Q: A tryptophan sits on a target helix, with basic side chains and a hydrophobic patch nearby. The protein is a glycosyltransferase 2-like domain-containing protein, paired with an 83-residue minibinder.

Target sequence: MNRTALLIPHFNNPQGLAASLASVGVHEQIDAFIVDDGSSRQRIDEAVCAKAWQAVGELHFIYLPQNQGIEHALNTGLQTIIDAGYEYIARLDCDDLCAPDRFAKQVAFLDSHPDVYLLGSAVTFFDASGDRFTINQPQTHDEILRQMHYDNAFTHPTVMFRAAGVKALGLYPTDCKAAEDFAYFWRFVARYQTANLAEVLTRSEYNDAGISMSRRRQQQAMRIKLLWRYFDYSPRSFIKISKASLSFALPVSFTRKIKRLLGMGKWD

Starting binder: MSIKELFEFFRSLSLEEMEKLFNKFIEKFEKETDDEESKENLEFMREIFEDIYEDAKEGEGDDDKDRLAYFLLAMYIALSALR

A model of the two together, with the target as the first chain:
Amino acid sequence: MNRTALLIPHFNNPQGLAASLASVGVHEQIDAFIVDDGSSRQRIDEAVCAKAWQAVGELHFIYLPQNQGIEHALNTGLQTIIDAGYEYIARLDCDDLCAPDRFAKQVAFLDSHPDVYLLGSAVTFFDASGDRFTINQPQTHDEILRQMHYDNAFTHPTVMFRAAGVKALGLYPTDCKAAEDFAYFWRFVARYQTANLAEVLTRSEYNDAGISMSRRRQQQAMRIKLLWRYFDYSPRSFIKISKASLSFALPVSFTRKIKRLLGMGKWD
Amino acid sequence: MSIKELFEFFRSLSLEEMEKLFNKFIEKFEKETDDEESKENLEFMREIFEDIYEDAKEGEGDDDKDRLAYFLLAMYIALSALR
């Protein structure tokens, strides 16, 4: 049994799963936990996965009887990993690709920083035409905490958790649909030190299709709720959260006036 | 009145007064919006208020009450934009 587990949720995407597994470097010491969220049309082929997997570790497959959503798949895998006694838990999504030494680098950082409980990295988005853009995240806890008050400071498929943090804080929330990662990361940021590496250790497939306008509104509403919950009383955060809240709730015609009034107010 | 003075006024209210004021603000926004999407989005604002309000009712600290005061301040500023 390795020290680190890799958690991959799967739903109707066996080709993306195989690509992600193949990207894990041959020298990585990591066990993979694939949680199938009730796939019916495009099921996992375990033999293809075993052929793609070249790292030093085992593949574990967990099949849920029906689709219950990504947070339930993640929590099933997370509970299994915690019960097995792993020290570190890494995330990856289907179609995302790892740098060959990603997990070795993340483990080395966590080993040398015992107070850090959540570690992410930069991500490059790609499509059929090649690399499109890179998202860099703040690296230090103070920078991360500052940004978390108005925007997510982690890219979910890049993260590695310290298992002790998962045990202390619990599993992914199931009442924050479409924003479960932001809510979960906030639990870590509020209690523990966190960091991001500057390196691009994950490449994510860029796909701007697939989410409905209704689901996007639900996501934004949940994010705004969380921003108010963790509000730090700073003028910068107040302005940003207020703009987001009111732009979401009110017609576009009010947005220009709201921005002007928020920019003209005296805060002292 | 300055932003600071408005905040101090809102934080001086009781939770019941804050709730009544919130409802008055929502009524004014609803009169200015007539499409179904805007009405649904205002319901999310109500859900946010209720979440903070319930925390303030259960807590003994001033932090949750201060969050309500800031939330009301944001709504007040938006209502000023309607004039």

How do they meet?

A: All structures and outcomes here are computed predictions, not measurements. Residues numbered above 200 are the target's; all others named are the binder's. Binder helices 3 and 4 make most of the contacts, surrounding that tryptophan, Trp228, with Ile48, Ile52, Phe71 and Ala74. Each round is compared with the parent sequence, the best design so far.

Q: The first round is Leu42→Gln/Met45→Val/Phe71→His/Leu82→Ile. Leu42 grazes Ala249 and Leu250, Met45 touches Ser245 and Ala249, Phe71 meets Trp228, and Leu82 meets Phe254. What happens?

A: Predicted affinity falls sharply, and no reliable binding geometry emerges. Polar glutamine and histidine may suit these hydrophobic neighbours poorly.

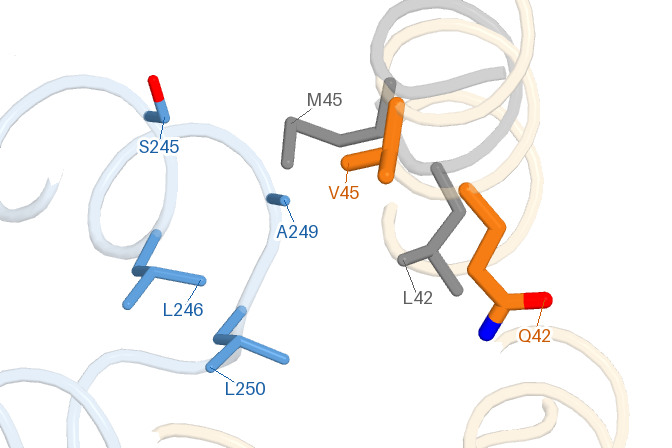
Met45→Val/Leu42→Gln near Ser245, Ala249 and Leu250, with old side chains gray, new ones orange and target residues blue. In every panel, a dashed line is a polar contact in that particular model; the text follows the consensus of the predictions, so the two can differ.

Q: What about Leu42→Met/Asp66→Leu/Tyr70→Trp/Ala78→Val? Leu42 is peripheral. On helix 4, Asp66 touches Tyr233, Tyr70 lies against Phe231, Tyr233 and Phe238, and Ala78 meets Leu246 and Ile258.

A: The variant is inferior by the score. Its placement is uncertain, though larger side chains at 70 and 78 might crowd the interface.

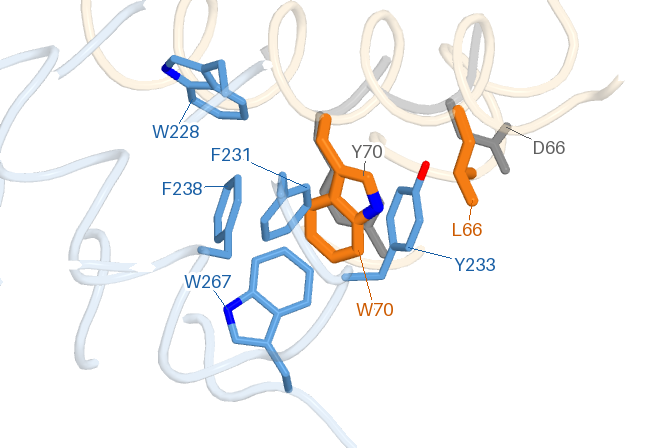
Tyr70→Trp/Asp66→Leu beside target Phe231, Tyr233 and Phe238.

Q: On helix 3, Glu37 forms a salt bridge with Arg217, and Asn41 hydrogen-bonds to the Phe248 backbone. How does Glu37→Arg/Asn41→Gln fare?

A: It is predicted to be harmful, with the new contacts unresolved. Arginine probably repels Arg217, and the longer glutamine may misplace its hydrogen-bonding amide.

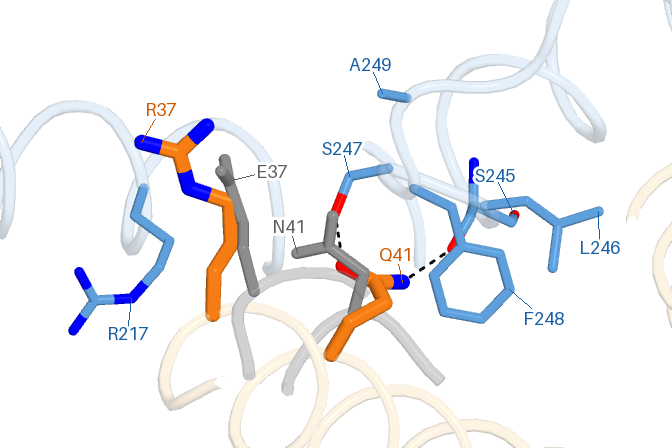
Asn41→Gln/Glu37→Arg with target Arg217, Phe248 and Ala249.

Q: And Glu32→Val/Leu42→Gln/Asp51→Met/Tyr70→Val? Glu32 brushes Phe254, Leu42 brushes Leu250, Asp51 pairs with Arg229, and Tyr70 faces the aromatic cluster around Phe231.

A: Predicted affinity falls steeply. No dependable complex is modelled, but losing both a salt bridge and an aromatic ring is a plausible cause.

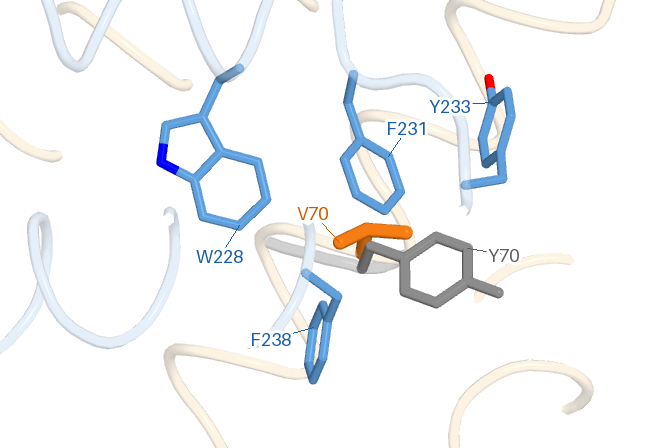
Tyr70→Val among target Trp228, Phe231, Tyr233 and Phe238.

Q: Next is Glu32→Leu/Ile48→Val/Tyr70→Phe/Leu82→Met. Ile48 touches Ile224, Lys225 and Trp228, Tyr70 meets the cluster, and Glu32 and Leu82 neighbour Phe254.

A: This is far inferior by the score, and its binding mode is unclear. Even conservative changes, such as trimming Ile48 and removing the Tyr70 hydroxyl, may add up.

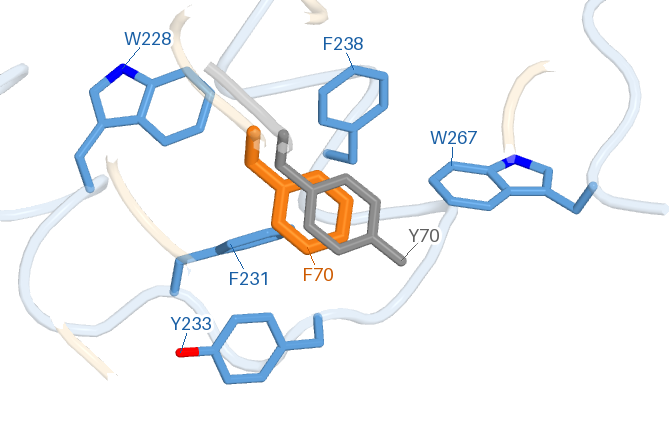
Tyr70→Phe against target Phe231, Tyr233 and Phe238.

Q: What of Ile3→Leu/Asn41→Thr/Asp63→Ser? Ile3, on helix 1, rests against Gly265, Lys266 and Trp267, Asn41 bonds to Phe248, and the Asp63 backbone bonds to Tyr233.

A: The set is predicted to be very damaging. The binder cannot be placed confidently; threonine may be too short to replace asparagine's bond.

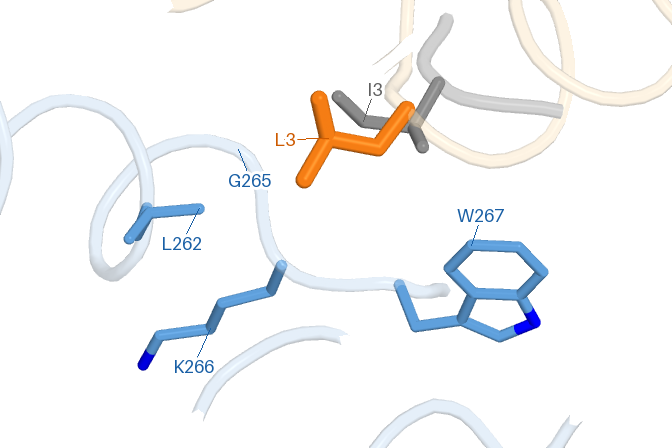
Ile3→Leu near target Gly265, Lys266 and Trp267.

Q: Loop residue Thr33 touches Pro251, while Arg67 hydrogen-bonds to Tyr233 and the Arg229 backbone. What does Thr33→Val/Arg67→Lys do?

A: Predicted affinity rises, and this becomes the parent sequence. Val33 still touches Pro251. Lys67 keeps the backbone bond and lies against Tyr233 without bonding to it, while Ile77 leaves Phe238. Valine may suit the nonpolar proline better, but the contacts do not clearly explain the gain.

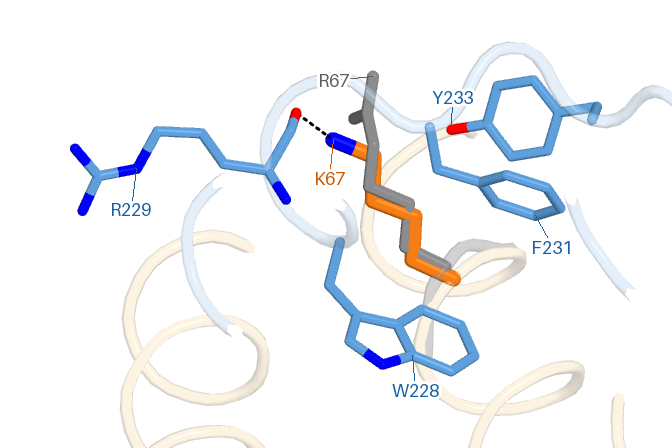
Arg67→Lys beside target Arg229 and Tyr233.

Q: How about Phe44→Trp/Ser80→Val? Phe44 sits against Ala221 and Phe248, and Ser80 only skims Leu261.

A: The pair is predicted to be harmful. Trp44 keeps the same partners, Val80 meets Leu261 and Ile3 gains Gly265, but Met45 loses Ser245. Perhaps the bulkier ring nudges helix 3 outward.

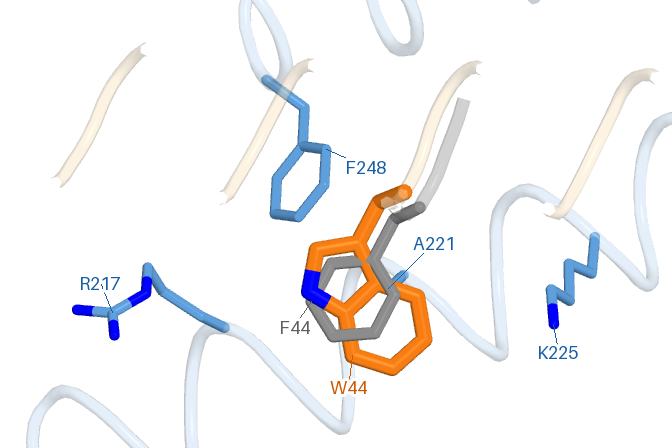
Phe44→Trp with target Ala221 and Phe248.

Q: And Ile52→Leu/Asp63→Leu/Tyr70→Thr? The original residues contact Trp228, Tyr233 and the aromatic cluster, respectively.

A: Predicted affinity falls a long way, leaving no trustworthy structure. A small threonine probably cannot cover the surface that tyrosine does.

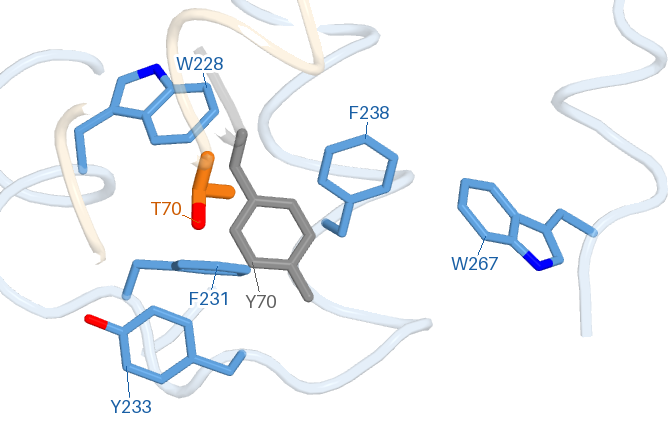
Tyr70→Thr facing target Phe231, Tyr233 and Phe238.

Q: Phe29, on helix 2, touches Leu250, Lys67 bonds to Arg229, and Leu82 touches Phe254. What follows from Phe29→Val/Lys67→Pro/Leu82→Arg?

A: By the score it is far inferior, with the docking undetermined. Proline cannot make lysine's bond and may distort helix 4 here, while the other substitutions probably weaken hydrophobic packing.

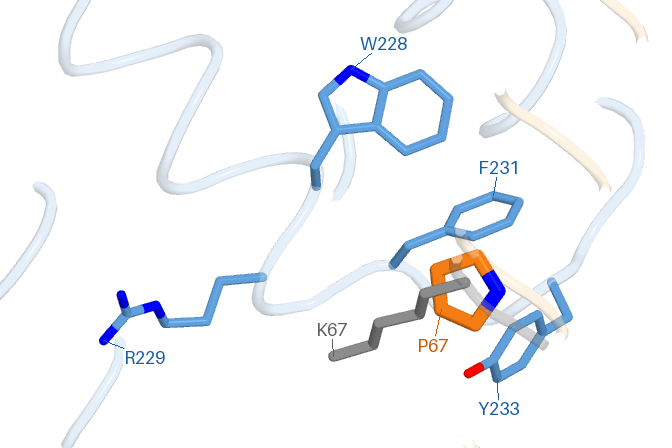
Lys67→Pro near target Arg229 and Tyr233.

Q: What about Asp51→Glu/Ile52→Phe? Asp51 touches Lys225 and pairs with Arg229, and Ile52 meets Trp228.

A: It is predicted to be tolerated, with about no change, so the parent sequence stays. Glu51 bridges both Lys225 and Arg229, and Phe52 touches Trp228 and Arg229. These and other gains may be offset as Ile48 loses Ile224 and Trp228, and Met45 loses Ser245.

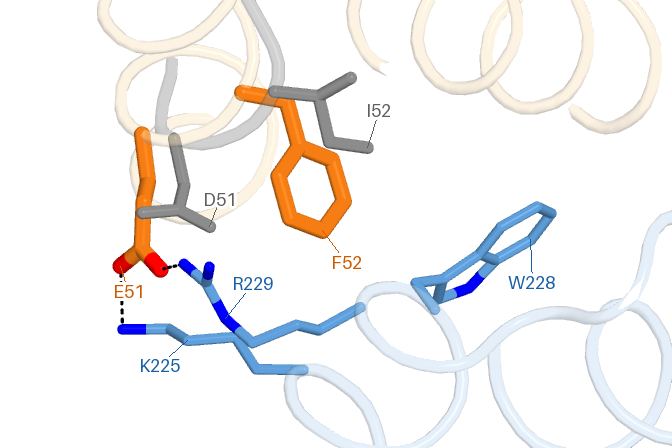
Asp51→Glu/Ile52→Phe beside target Lys225, Trp228 and Arg229.

Q: Next is Met45→Ile/Tyr70→Val/Phe71→Trp, at positions touching Ser245 and Ala249, the aromatic cluster, and Trp228.

A: This is predicted to be highly damaging, and the contacts cannot be read reliably. Losing the Tyr70 ring is again a suspect, as is crowding at Trp228.

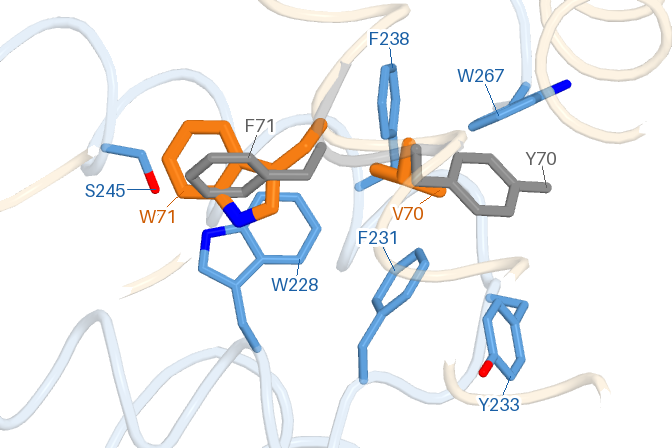
Tyr70→Val/Phe71→Trp with target Trp228, Phe231 and Phe238.

Q: How does Glu40→Gly/Phe44→Leu/Ala78→Pro fare? Glu40 pairs with Arg217, Phe44 touches Ala221 and Phe248, and Ala78 touches Leu246 and Ile258.

A: Predicted affinity rises sharply, giving a new parent sequence. Leu44 adds Ile224 and Lys225 to its partners, Pro78 keeps alanine's, and Gly40 has no lasting contact. Asn41 now bonds to Arg217, Glu47 reaches Lys225 and Ala74 meets Trp228, although Met45, Ile48 and Asp51 lose some packing. Leucine may fit the target helix better than a flat ring, and proline may fill its hydrophobic niche, but no substitution is isolated.

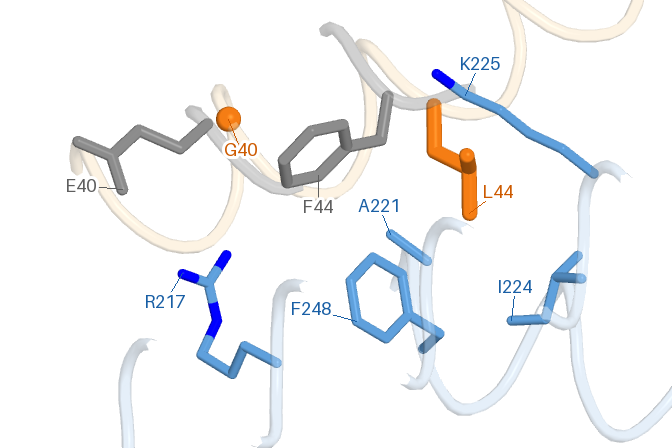
Phe44→Leu/Glu40→Gly near target Arg217, Ala221, Ile224 and Phe248.

Q: And Asn41→Asp/Leu42→Ile/Pro78→Glu? Asn41 bonds to Arg217 and Phe248, Leu42 grazes Ala249 and Leu250, and Pro78 rests on Leu246 and Ile258.

A: The combination is predicted to be very harmful, with no credible arrangement on the target. Aspartate cannot donate a hydrogen bond to a backbone carbonyl, and glutamate would likely bury a charge among hydrophobic residues.

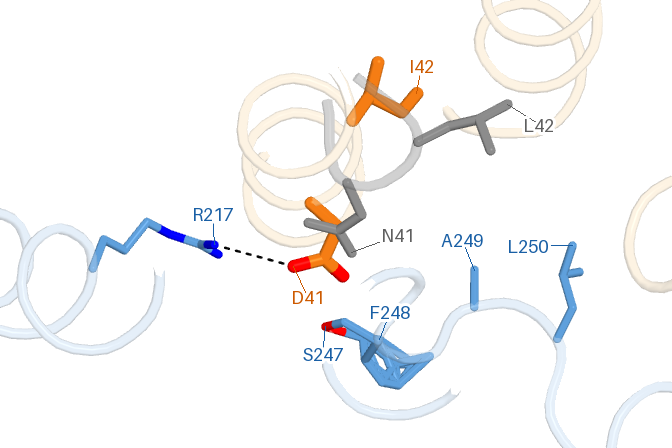
Asn41→Asp/Leu42→Ile beside target Arg217, Phe248 and Leu250.

Q: What of Gly40→Glu/Asp51→Glu/Asp63→Lys/Ala74→Thr? Gly40 lacks a steady partner, Asp51 pairs with Arg229, the Asp63 backbone bonds to Tyr233, and Ala74 touches Trp228 and Phe238.

A: It is superior by the score and becomes the parent sequence. Glu40 restores the Arg217 salt bridge, Glu51 keeps Arg229, and Lys63 retains the backbone bond while leaning on Tyr233. Thr74 leaves Phe238, touches Trp228 and Leu246, and hydrogen-bonds to Ser242. Its methyl and hydroxyl seem suited to that mixed surface, though any of the four substitutions may contribute.

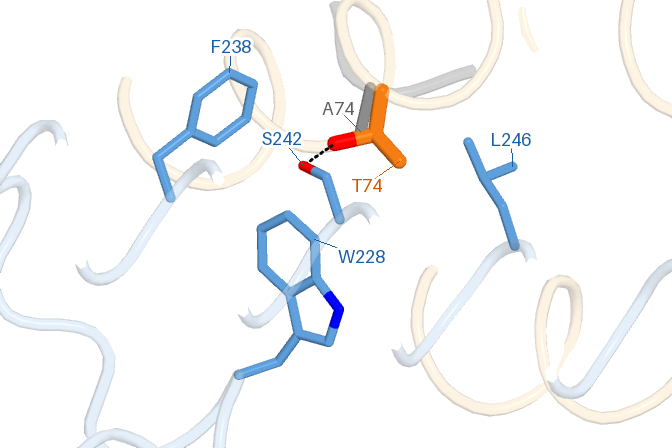
Ala74→Thr among target Trp228, Phe238, Ser242 and Leu246.

Q: How about Phe29→Ala/Thr74→Val/Pro78→Ala/Leu82→Val? Phe29 touches Leu250, Thr74 bonds to Ser242, Pro78 meets Leu246 and Ile258, and Leu82 meets Phe254 and Ile258.

A: Predicted affinity falls heavily. Ala29 loses contact, Val74 packs without the hydrogen bond, Ala78 shifts to Leu250, and Val82 hardly reaches the target. Despite some gains elsewhere, Glu32 and Val33 also lose their partners. Smaller side chains probably leave the hydrophobic patch poorly covered.

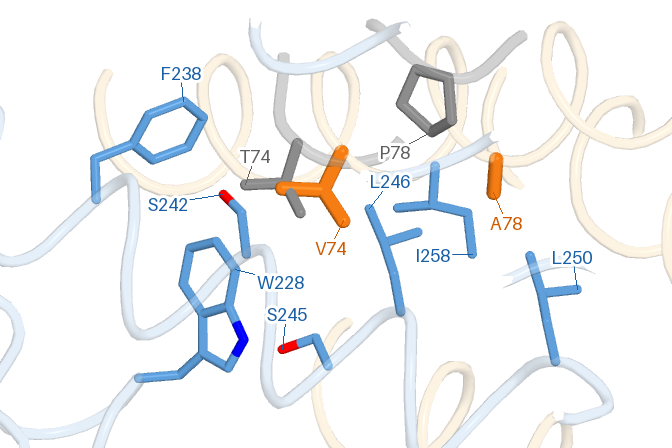
Thr74→Val/Pro78→Ala near target Ser242, Leu246, Leu250 and Ile258.

Q: Which design is best overall?

A: The one from round fifteen, carrying Thr33→Val/Phe44→Leu/Asp51→Glu/Asp63→Lys/Arg67→Lys/Ala74→Thr/Ala78→Pro. It is far superior to the start by the score, and its interface is predicted with confidence.

Final binder: MSIKELFEFFRSLSLEEMEKLFNKFIEKFEKEVDDEESKENLELMREIFEEIYEDAKEGEGDKDKDKLAYFLLTMYIPLSALR

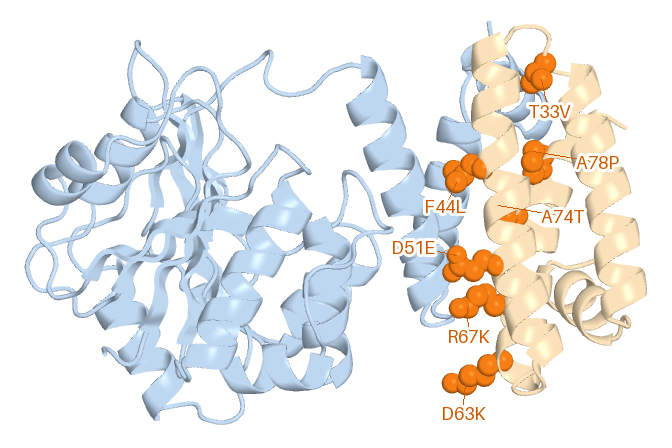
The final complex, with the target pale blue, the binder pale orange and side chains that differ from the start as orange spheres.

Q: So what does this target want from a binder?

A: The predictions favor a hydrophobic face on helices 3 and 4: leucine at 44, Ile48 and Phe71 against Trp228, tyrosine at 70 in the aromatic cluster, and compact proline at 78. Phe29, Val33 and Leu82 cover Leu250, Pro251 and Phe254.

They also favor well-placed polar groups: Asn41 and Lys67 bonding to the target backbone, Thr74 to Ser242, and acidic residues at 40, 47 and 51 facing Arg217, Lys225 and Arg229.

They disfavor replacing Tyr70 or Asn41, shrinking Phe29, tryptophan at 44, proline at 67, positive charge at 37, and charged residues at 78 or 82. Because every round combines substitutions, each preference for a single position remains an inference.